Replacements in an antibody Fv modelled against a terminase small subunit

The target was the terminase small subunit from Pseudomonadota, possibly a single domain of it: MRPRNEEASMLSRELDILMGERQRLLEVVGAAAALIASLDSRALPPTAVKSADLVATSINALSDETLRDALAAVRAEIEDGEPDDGEREGERVVSH

The starting Fv (heavy chain H: and light chain L:, each numbered sequentially; target residues unprefixed) was: VH: QVQLVQSGAEVKKPGESVKVSCKASGYSFIIFKMHWVRQAPGQGLEWMGWIQALLGKIQYNEKFKGRVTITADKSTSTAYMELSSLRSEDTAVYYCARVFLRTAYWGQGTTVTVSS VL: DIQMTQSPSSLSASVGDRVTITCKASQNVDDYLAWYQQKPGKAPKLLISSATYLQSGVPSRFSGSGSGTDFTLTISSLQPEDFATYFCQQDYSYPYTFGQGTKVEIK

The predicted pose of the binder on its target:
């Protein structure tokens, strides 16, 4: 077994781990962005308002490139949502 | 820093259309709703509708009965509001606003005057 | 449509006075009620969301209360910069609607 082959195998394994972690983080960010976009903020329980604001503020701090990558990572779920001219999906639903 | 910059004042005749633009910067334009609100001289505020570009969702105030069209251009981060079949009662200042949770940012307003 | 009725339509008060403005909805809006301040020639400024939540950067002399149909904006000690028109707005159901406004004038 050559040391060069072991080093290349270790670097390849480390790269795979880092790329996997990056992909998972982008998926979380993309899902969070879609959540904020669909969120009726007035329906939030009071205990969630500060956390939702922090999520929105954190997303606004991302570079355009990172946000674009994150949205691409969840694109199939976002784009399966129907386009809507005048539907009421953005209106808060009162429940009893 | 968040900025909403609207197009300039317009003078129109009854029956014409007007299209007001609102260019957003300093935040992620496509994930937040952009509202349109108008105010006639000496009067209160009237909500016209909103657009959310990411999900393609739009909501209109039914009062305008299809005279209003709200659109967005994702590539320029610009929202548009077009009002057709103008009447003298449509004379107002038109605002765009981004409202989410405890934050609100308003454009400077666009004065539209409809006179014969 | 949900009608939002403000009282009074105008008032005059001295610096330091406690000012109370009321807003009544024609039907239940839970706590989906915002308060705006507007000065002449300027866009509205959000003061309070969800009936009671003070906007960042708004002085603590402003407070909101109420739920359902009856809401109150209070200025505990009126300042010269509080001369403005105040609007309530419901965002419970479409169309979103505003009160007619309350003009606060300083004596």
């Amino acid at each position: 077994m050559r040391p060069r082959n072991e080093e290349a195998s270790m670097l390849s394994r480390e790269l795979d781990i880092l790329m996997g972690e990056r992909q998972r983080l982008l998926e979380v960010v993309g899902a969070a962005a879609a959540l904020i976009a669909s969120l009726d903020s007035r329906a939030l329980p009071p205990t969630a308002v500060k956390s939702a604001d922090l999520v929105a503020t954190s997303i606004n701090a991302l570079s355009d490139e990172t946000l674009r990558d994150a949205l691409a990572a969840v694109r199939a779920e976002i784009e399966d949502g129907e386009p809507d001219d005048g539907e009421r999906e953005g209106e808060r639903v009162v429940s009893h | 820093q968040v900025q909403l910059v609207q197009s300039g004042a317009e003078v129109k005749k009854p029956g014409e259309s007007v299209k007001v633009s609102c260019k957003a910067s300093g935040y992620s334009f496509i994930i937040f709703k952009m509202h349109w609100v108008r105010q006639a001289p000496g009067q209160g505020l009237e909500w016209m509708g909103w657009i959310q570009a990411l999900l393609g969702k739009i909501q209109y105030n039914e009062k305008f009965k299809g005279r209003v069209t709200i659109t967005a251009d994702k590539s320029t981060s610009t929202a548009y509001m077009e009002l057709s079949s103008l009447r003298s009662e449509d004379t107002a200042v038109y605002y765009c606003a981004r409202v989410f949770l405890r934050t609100a940012y308003w454009g400077q307003g666009t004065t539209v005057t409809v006179s014969s | 449509d949900i009608q939002m009725t403000q009282s009074p339509s105008s008032l005059s008060a001295s610096v330091g006075d406690r000012v109370t403005i009321t807003c009544k909805a024609s039907q239940n809006v839970d706590d989906y009620l915002a308060w705006y301040q507007q000065k002449p020639g300027k866009a509205p400024k959000l003061l309070i969301s969800s009936a009671t939540y003070l906007q960042s950067g708004v002085p603590s002399r402003f407070s909101g209360s109420g739920s359902g149909t009856d809401f109150t904006l209070t200025i505990s000690s009126l300042q010269p910069e509080d001369f403005a028109t105040y609007f309530c707005q419901q965002d419970y159901s479409y169309p979103y609607t505003f009160g007619q406004g309350t003009k606060v004038e300083i004596k």

All structures and effects on binding were predicted by computation, and none was measured.

(1) H:Q52Y was called much worse for predicted binding. In the starting design, which served as the first baseline, H:Gln52 of CDR-H2 rested against Ala37. With tyrosine there, the complex could not be modelled reliably, suggesting that an aromatic ring was too large for the space beside this target helix. The glutamine was kept.

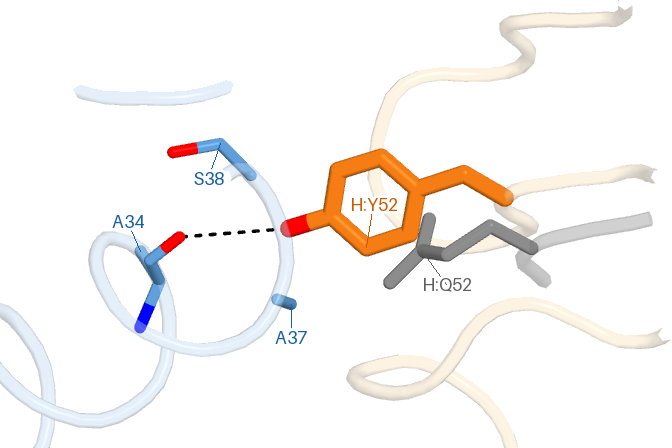
H:Q52Y near Ala34, Ala37 and Ser38, with the old side chain in gray, the new one in orange and target residues in blue. These views use one predicted model apiece and draw its polar contacts as dashes; some don't hold up in repeat predictions, and the text doesn't count them.

(2) H:I58V probably made no difference to binding, according to the prediction. H:Ile58 of CDR-H2 only grazed the acidic stretch from Asp84 to Glu87, and the shorter valine grazed Gly86. The pose shifted, adding a salt bridge from H:Lys57 to Glu82 and contact between H:Leu101 and Leu44, but these brought no net benefit. The baseline was unchanged.

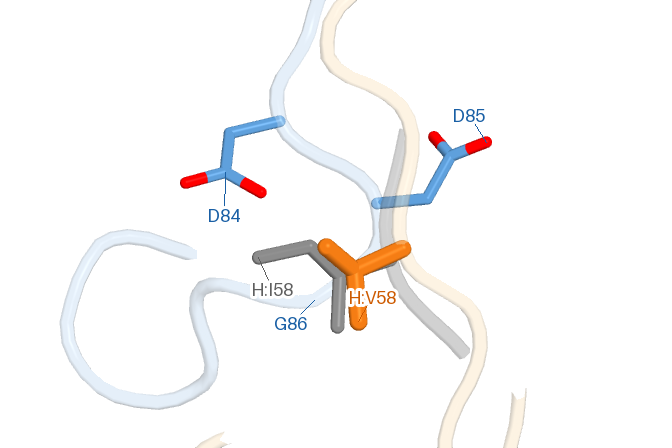
H:I58V with Asp84, Asp85 and Gly86.

(3) When L:S93N was applied, predicted binding stayed flat. L:Ser93 of CDR-L3 had no consistent partner, whereas the asparagine lay against Glu91 in a shifted pose that also brought L:Tyr92 against Arg92. Added contact with this highly charged end of the target sequence appeared to be worth little, and the replacement was not adopted.

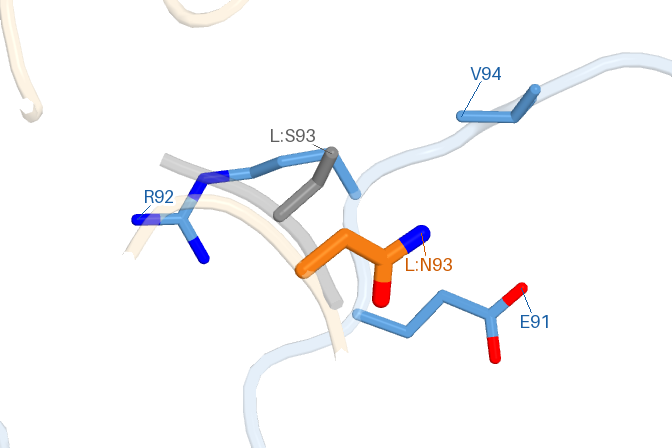
L:S93N with Glu91, Arg92 and Val94.

(4) For H:F100Q, the computed verdict was weaker binding. H:Phe100 of CDR-H3 had covered Ile36, Leu39 and Ala56, and the mutant gave no dependable pose. A flexible, polar amide was presumably a poor substitute for a phenyl ring on this hydrophobic patch. The phenylalanine was retained.

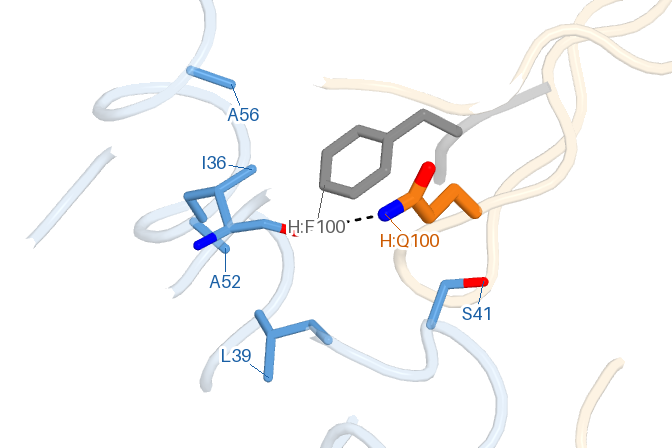
H:F100Q among Ile36, Leu39, Ser41, Ala52 and Ala56.

(5) H:K33P together with L:D30E probably had no effect on modelled binding. Neither position, in CDR-H1 and CDR-L1 respectively, held a persistent target contact before or after replacement. The pose moved and H:Phe100 lost its contact with Ala56, without an evident overall cost. Neither replacement was carried forward.

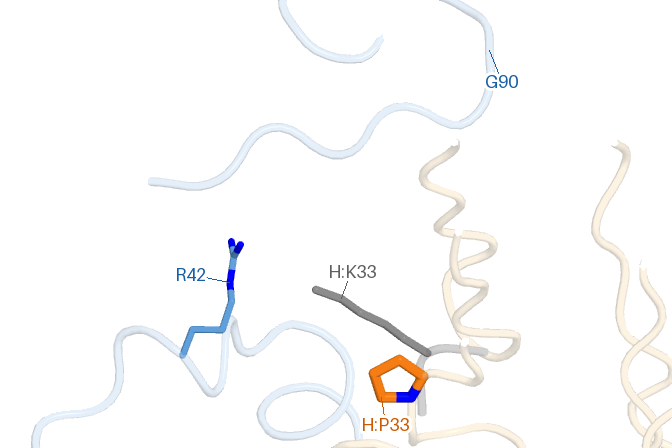
H:K33P with Arg42 and Gly90.

(6) With L:D30F applied, binding was predicted to remain level. L:Asp30 had made no lasting contact, and the phenylalanine merely brushed His96 in an altered pose. Aspartate, glutamate and phenylalanine had thus all been tolerated, as expected of a position at the margin of the interface. The starting design remained the baseline.

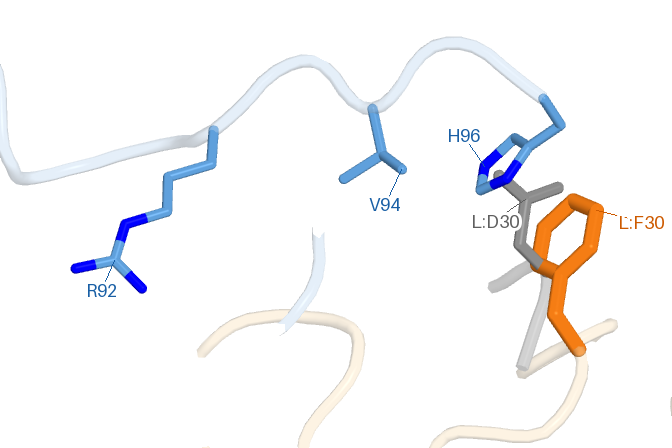
L:D30F with Arg92, Val94 and His96.

(7) H:S28T combined with L:S49V was called better for predicted binding. H:Ser28 of CDR-H1 had hydrogen-bonded to Asn60 through its backbone. Threonine preserved that bond, added a side-chain hydrogen bond to Asn60, and settled against both Asn60 and Leu67, consistent with its having a methyl group beside the hydroxyl. In the light-chain framework, L:Val49 lightly touched Arg42, where serine had lacked a steady partner. The pose shifted, and the backbone of H:Leu101 gained a hydrogen bond to Ser41. Neither replacement was tested alone, so the gain belonged to the pair, and both entered the baseline.

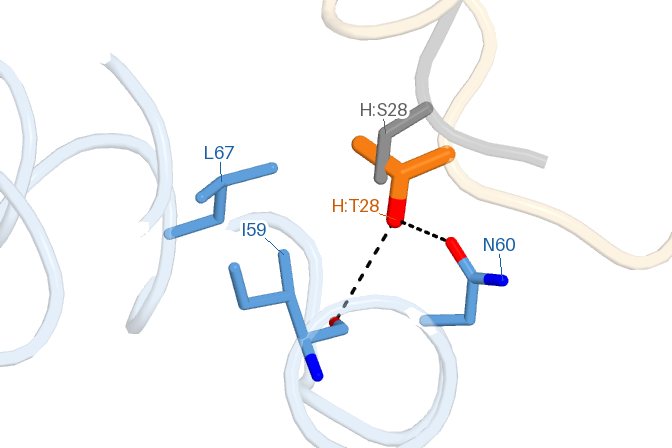
H:S28T with Ile59, Asn60 and Leu67.

(8) H:Q52W together with L:Y94K probably impaired binding severely, as modelled. H:Gln52 had contacted Ala37, and L:Tyr94 of CDR-L3 had lain against Glu87 and Arg88 in this baseline. No trustworthy arrangement emerged for the mutant. Crowding by tryptophan would agree with the earlier tyrosine result, although a contribution from the lysine could not be excluded. Both replacements were discarded.

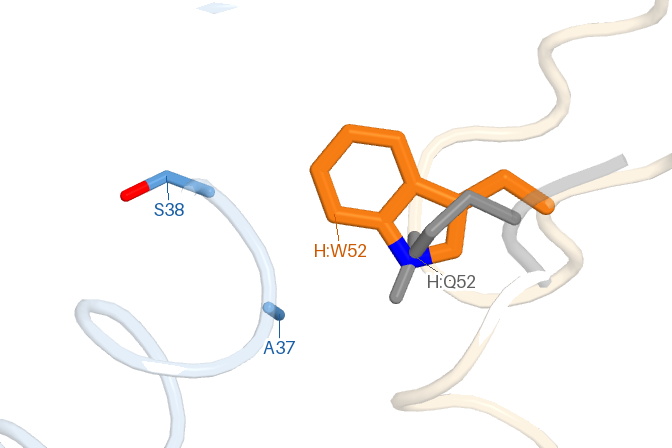
H:Q52W with Ala37 and Ser38.

(9) When H:Q52V was introduced, predicted binding went up. Valine contacted Ala37 just as glutamine had, but the pose adjusted so that H:Ile31 reached Ala33 and L:Tyr32 reached Ala43, while H:Thr28 left Leu67. A compact, nonpolar side chain plausibly matched the alanine methyl group better than a longer amide or a bulky ring did. H:Val52 was carried into the baseline.

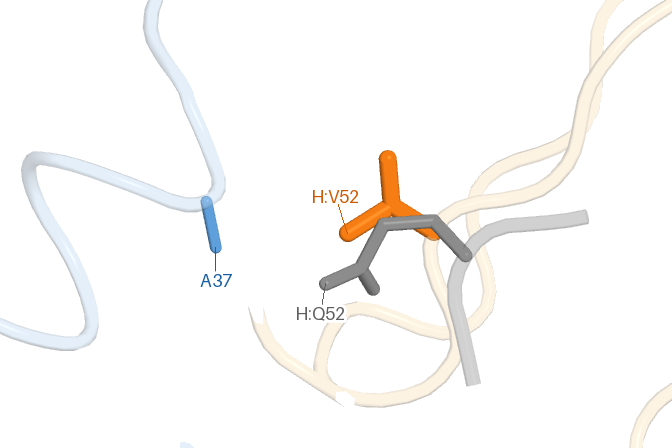
H:Q52V beside Ala37.

(10) For H:L54E with H:R102I, the computed verdict was far weaker binding. H:Leu54 of CDR-H2 had spanned Ala37 and Leu71, whereas glutamate kept only Leu71. In CDR-H3, H:Arg102 had leaned on Val49, which isoleucine scarcely reached. The shifted pose gained contacts elsewhere, including a hydrogen bond from L:Tyr32 to the Arg42 backbone, but lost the bond from H:Leu101 to Ser41 and the contact of L:Tyr32 with Ala43. Placing a carboxylate on a hydrophobic surface was a likely cost, though the two effects were not separated. Neither replacement was kept.

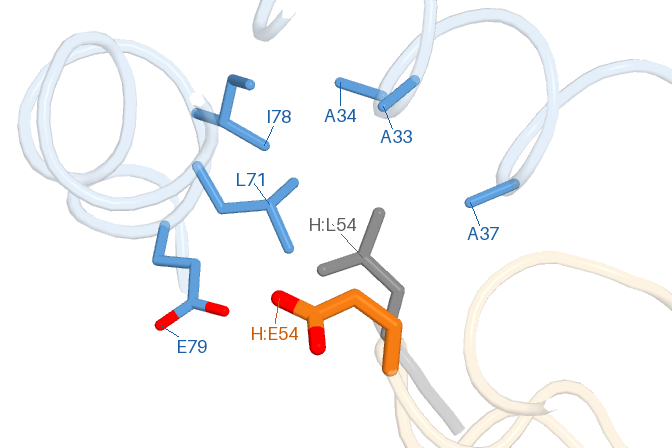
H:L54E with Ala33, Ala34, Ala37, Leu71, Ile78 and Glu79.

(11) H:R102H probably left predicted binding as it was. Histidine made only glancing contact with Val49, against which arginine had rested, and the remaining interface was unaltered. Close contact here therefore seemed dispensable, which pointed toward H:L54E as the larger liability in the preceding mutant without proving it. H:Arg102 stayed in the baseline.

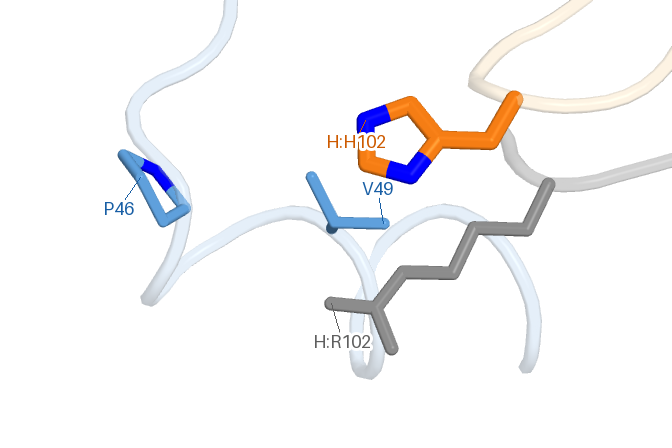
H:R102H with Pro46 and Val49.

(12) With H:I30W applied, modelled binding went down. H:Ile30 of CDR-H1 had just reached Leu71, whereas tryptophan lay against both Leu67 and Leu71. H:Thr28 also regained Leu67 and H:Phe100 gained Leu39, while H:Ile31 lost Ala33. These contacts did not readily explain the decline, but they showed that extra hydrophobic contact need not help. The mutant was set aside.

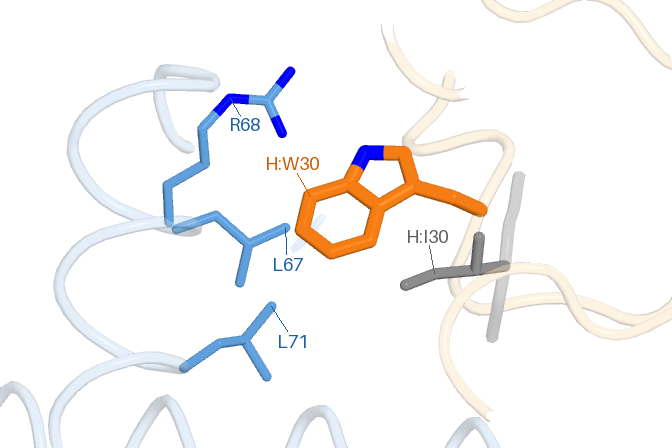
H:I30W with Leu67, Arg68 and Leu71.

(13) H:L101D was called much worse for predicted binding. H:Leu101 of CDR-H3 had nestled among Ser41, Val49, Ala52 and Asp53, with its backbone hydrogen-bonded to Ser41. Aspartate retained only Val49. The pose moved, separating H:Phe32 from Asn60, H:Phe100 from Ser41 and L:Tyr32 from Ala43. New interactions, including hydrogen bonds from H:Lys33 to the Leu39 backbone and from L:Asp91 to Ser41, did not compensate. The short carboxylate probably filled the site poorly, was costly to desolvate and may have been repelled by Asp53. The leucine was retained.

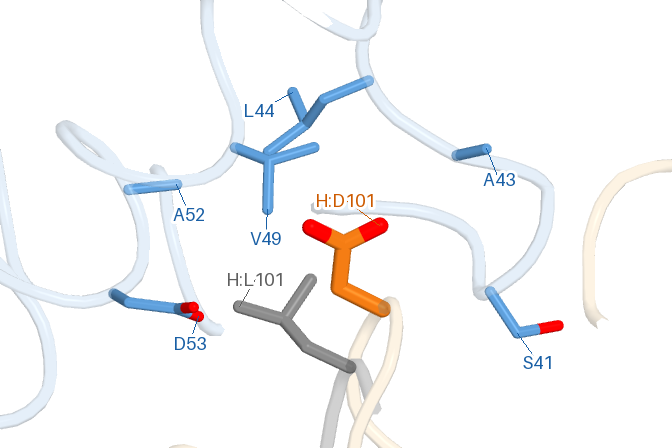
H:L101D among Ser41, Ala43, Leu44, Val49, Ala52 and Asp53.

(14) H:V99K probably weakened binding, according to the model. H:Val99 of CDR-H3 had sat at the edge of Arg42, and lysine found no stable partner. In the shifted pose, L:Asp91 lost its salt bridge to Arg42 and formed a backbone hydrogen bond to it instead. H:Leu101 lost its hydrogen bond to Ser41, and H:Phe100 exchanged Ser41 for Leu39. A positive charge so near Arg42 may have disturbed the arginine's pairing with the light chain. The baseline was unchanged.

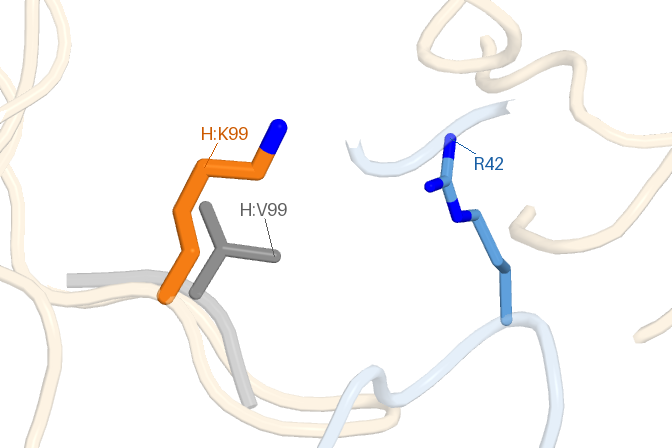
H:V99K beside Arg42.

(15) When L:D91E was applied, predicted binding rose. Like aspartate, the glutamate in CDR-L3 lay against Arg42 and formed a salt bridge with it. The pose shifted, however, and the backbones of H:Leu101 and H:Thr103 now hydrogen-bonded to Arg42 as well. The extra methylene may have let the arginine keep its charge partner while sitting where the CDR-H3 main chain could also engage it. L:Glu91 joined the baseline.

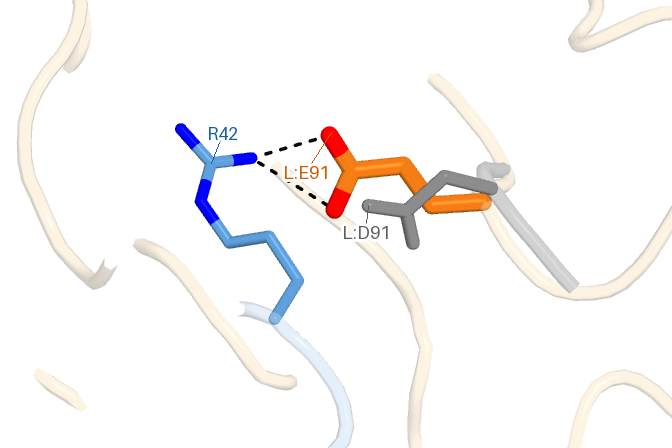
L:D91E beside Arg42, with the old binder superimposed on the new pose.

(16) For H:K33W with H:V99D, the computed verdict was no difference in binding. In this baseline, H:Lys33 hydrogen-bonded to the Leu39 backbone. Tryptophan bonded to the backbones of Ala37 and Leu39 and rested against Leu39 and Asp40. H:Asp99 turned valine's marginal contact with Arg42 into close contact and a salt bridge. H:Phe100 gained Ala52, but H:Thr103 lost its hydrogen bond to Arg42. That loss, or the cost of burying another charge, may have offset the gains. Neither replacement was adopted.

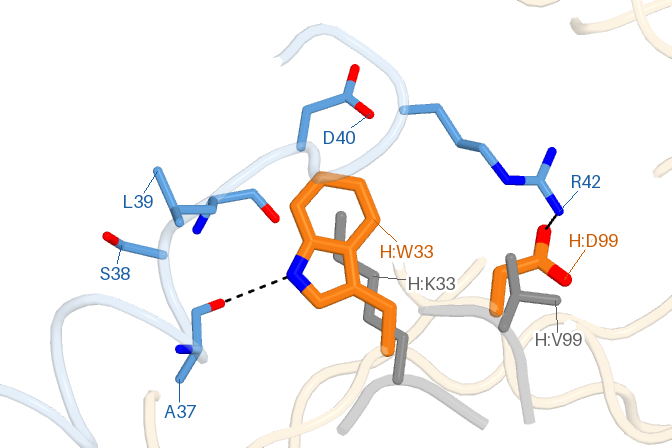
H:K33W and H:V99D with Ala37, Ser38, Leu39, Asp40 and Arg42.

The best design was mutant 15, which carried H:S28T, H:Q52V, L:S49V and L:D91E. Its interface was modelled with confidence, and it was predicted to bind far better than the starting design. Its sequence was: VH: QVQLVQSGAEVKKPGESVKVSCKASGYTFIIFKMHWVRQAPGQGLEWMGWIVALLGKIQYNEKFKGRVTITADKSTSTAYMELSSLRSEDTAVYYCARVFLRTAYWGQGTTVTVSS VL: DIQMTQSPSSLSASVGDRVTITCKASQNVDDYLAWYQQKPGKAPKLLIVSATYLQSGVPSRFSGSGSGTDFTLTISSLQPEDFATYFCQQEYSYPYTFGQGTKVEIK

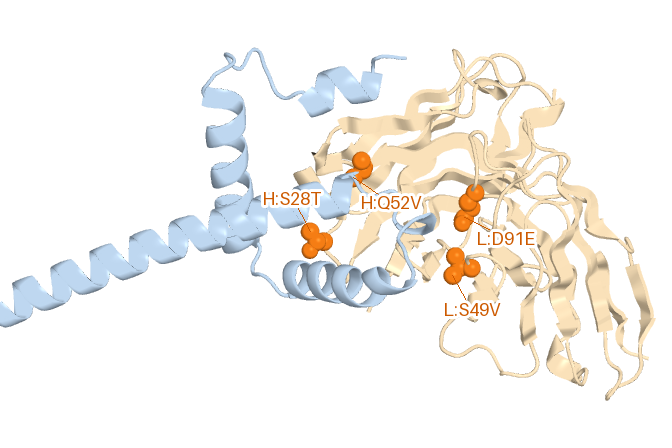
The whole final complex, with the target in pale blue, the binder in pale orange and side chains differing from the start as orange spheres.

Overall, the predictions favored a nonpolar heavy-chain surface against the target's helices. Its centre was an aromatic H:Phe100 on Ile36, Ser41 and Ala56, and an aliphatic H:Leu101 among Ser41, Val49, Ala52 and Asp53. H:Ile31 and H:Phe32 extended the cover over Ala33, Ile36, Ala56 and Ile59. Ala37 was best met by a compact valine at H:52, alongside H:Leu54 and H:Leu55.

The favored polar contacts centred on Arg42 and Asn60. Arg42 was served by an acidic partner at L:91, glutamate in preference to aspartate, together with hydrogen bonds from the CDR-H3 backbone. Asn60 was held by H:Thr28, whose benefit was seen only in combination with L:Val49 beside Arg42.

The predictions disfavored large aromatic residues at H:52 and H:30, polar or acidic substitutes for H:Phe100 and H:Leu101, a positive charge at H:99 and, less certainly, a negative charge at H:54. Contacts added toward the charged end of the target sequence brought no predicted gain. The preferred changes were modest adjustments of side-chain size and polarity that preserved the hydrophobic centre and the Arg42 salt bridge.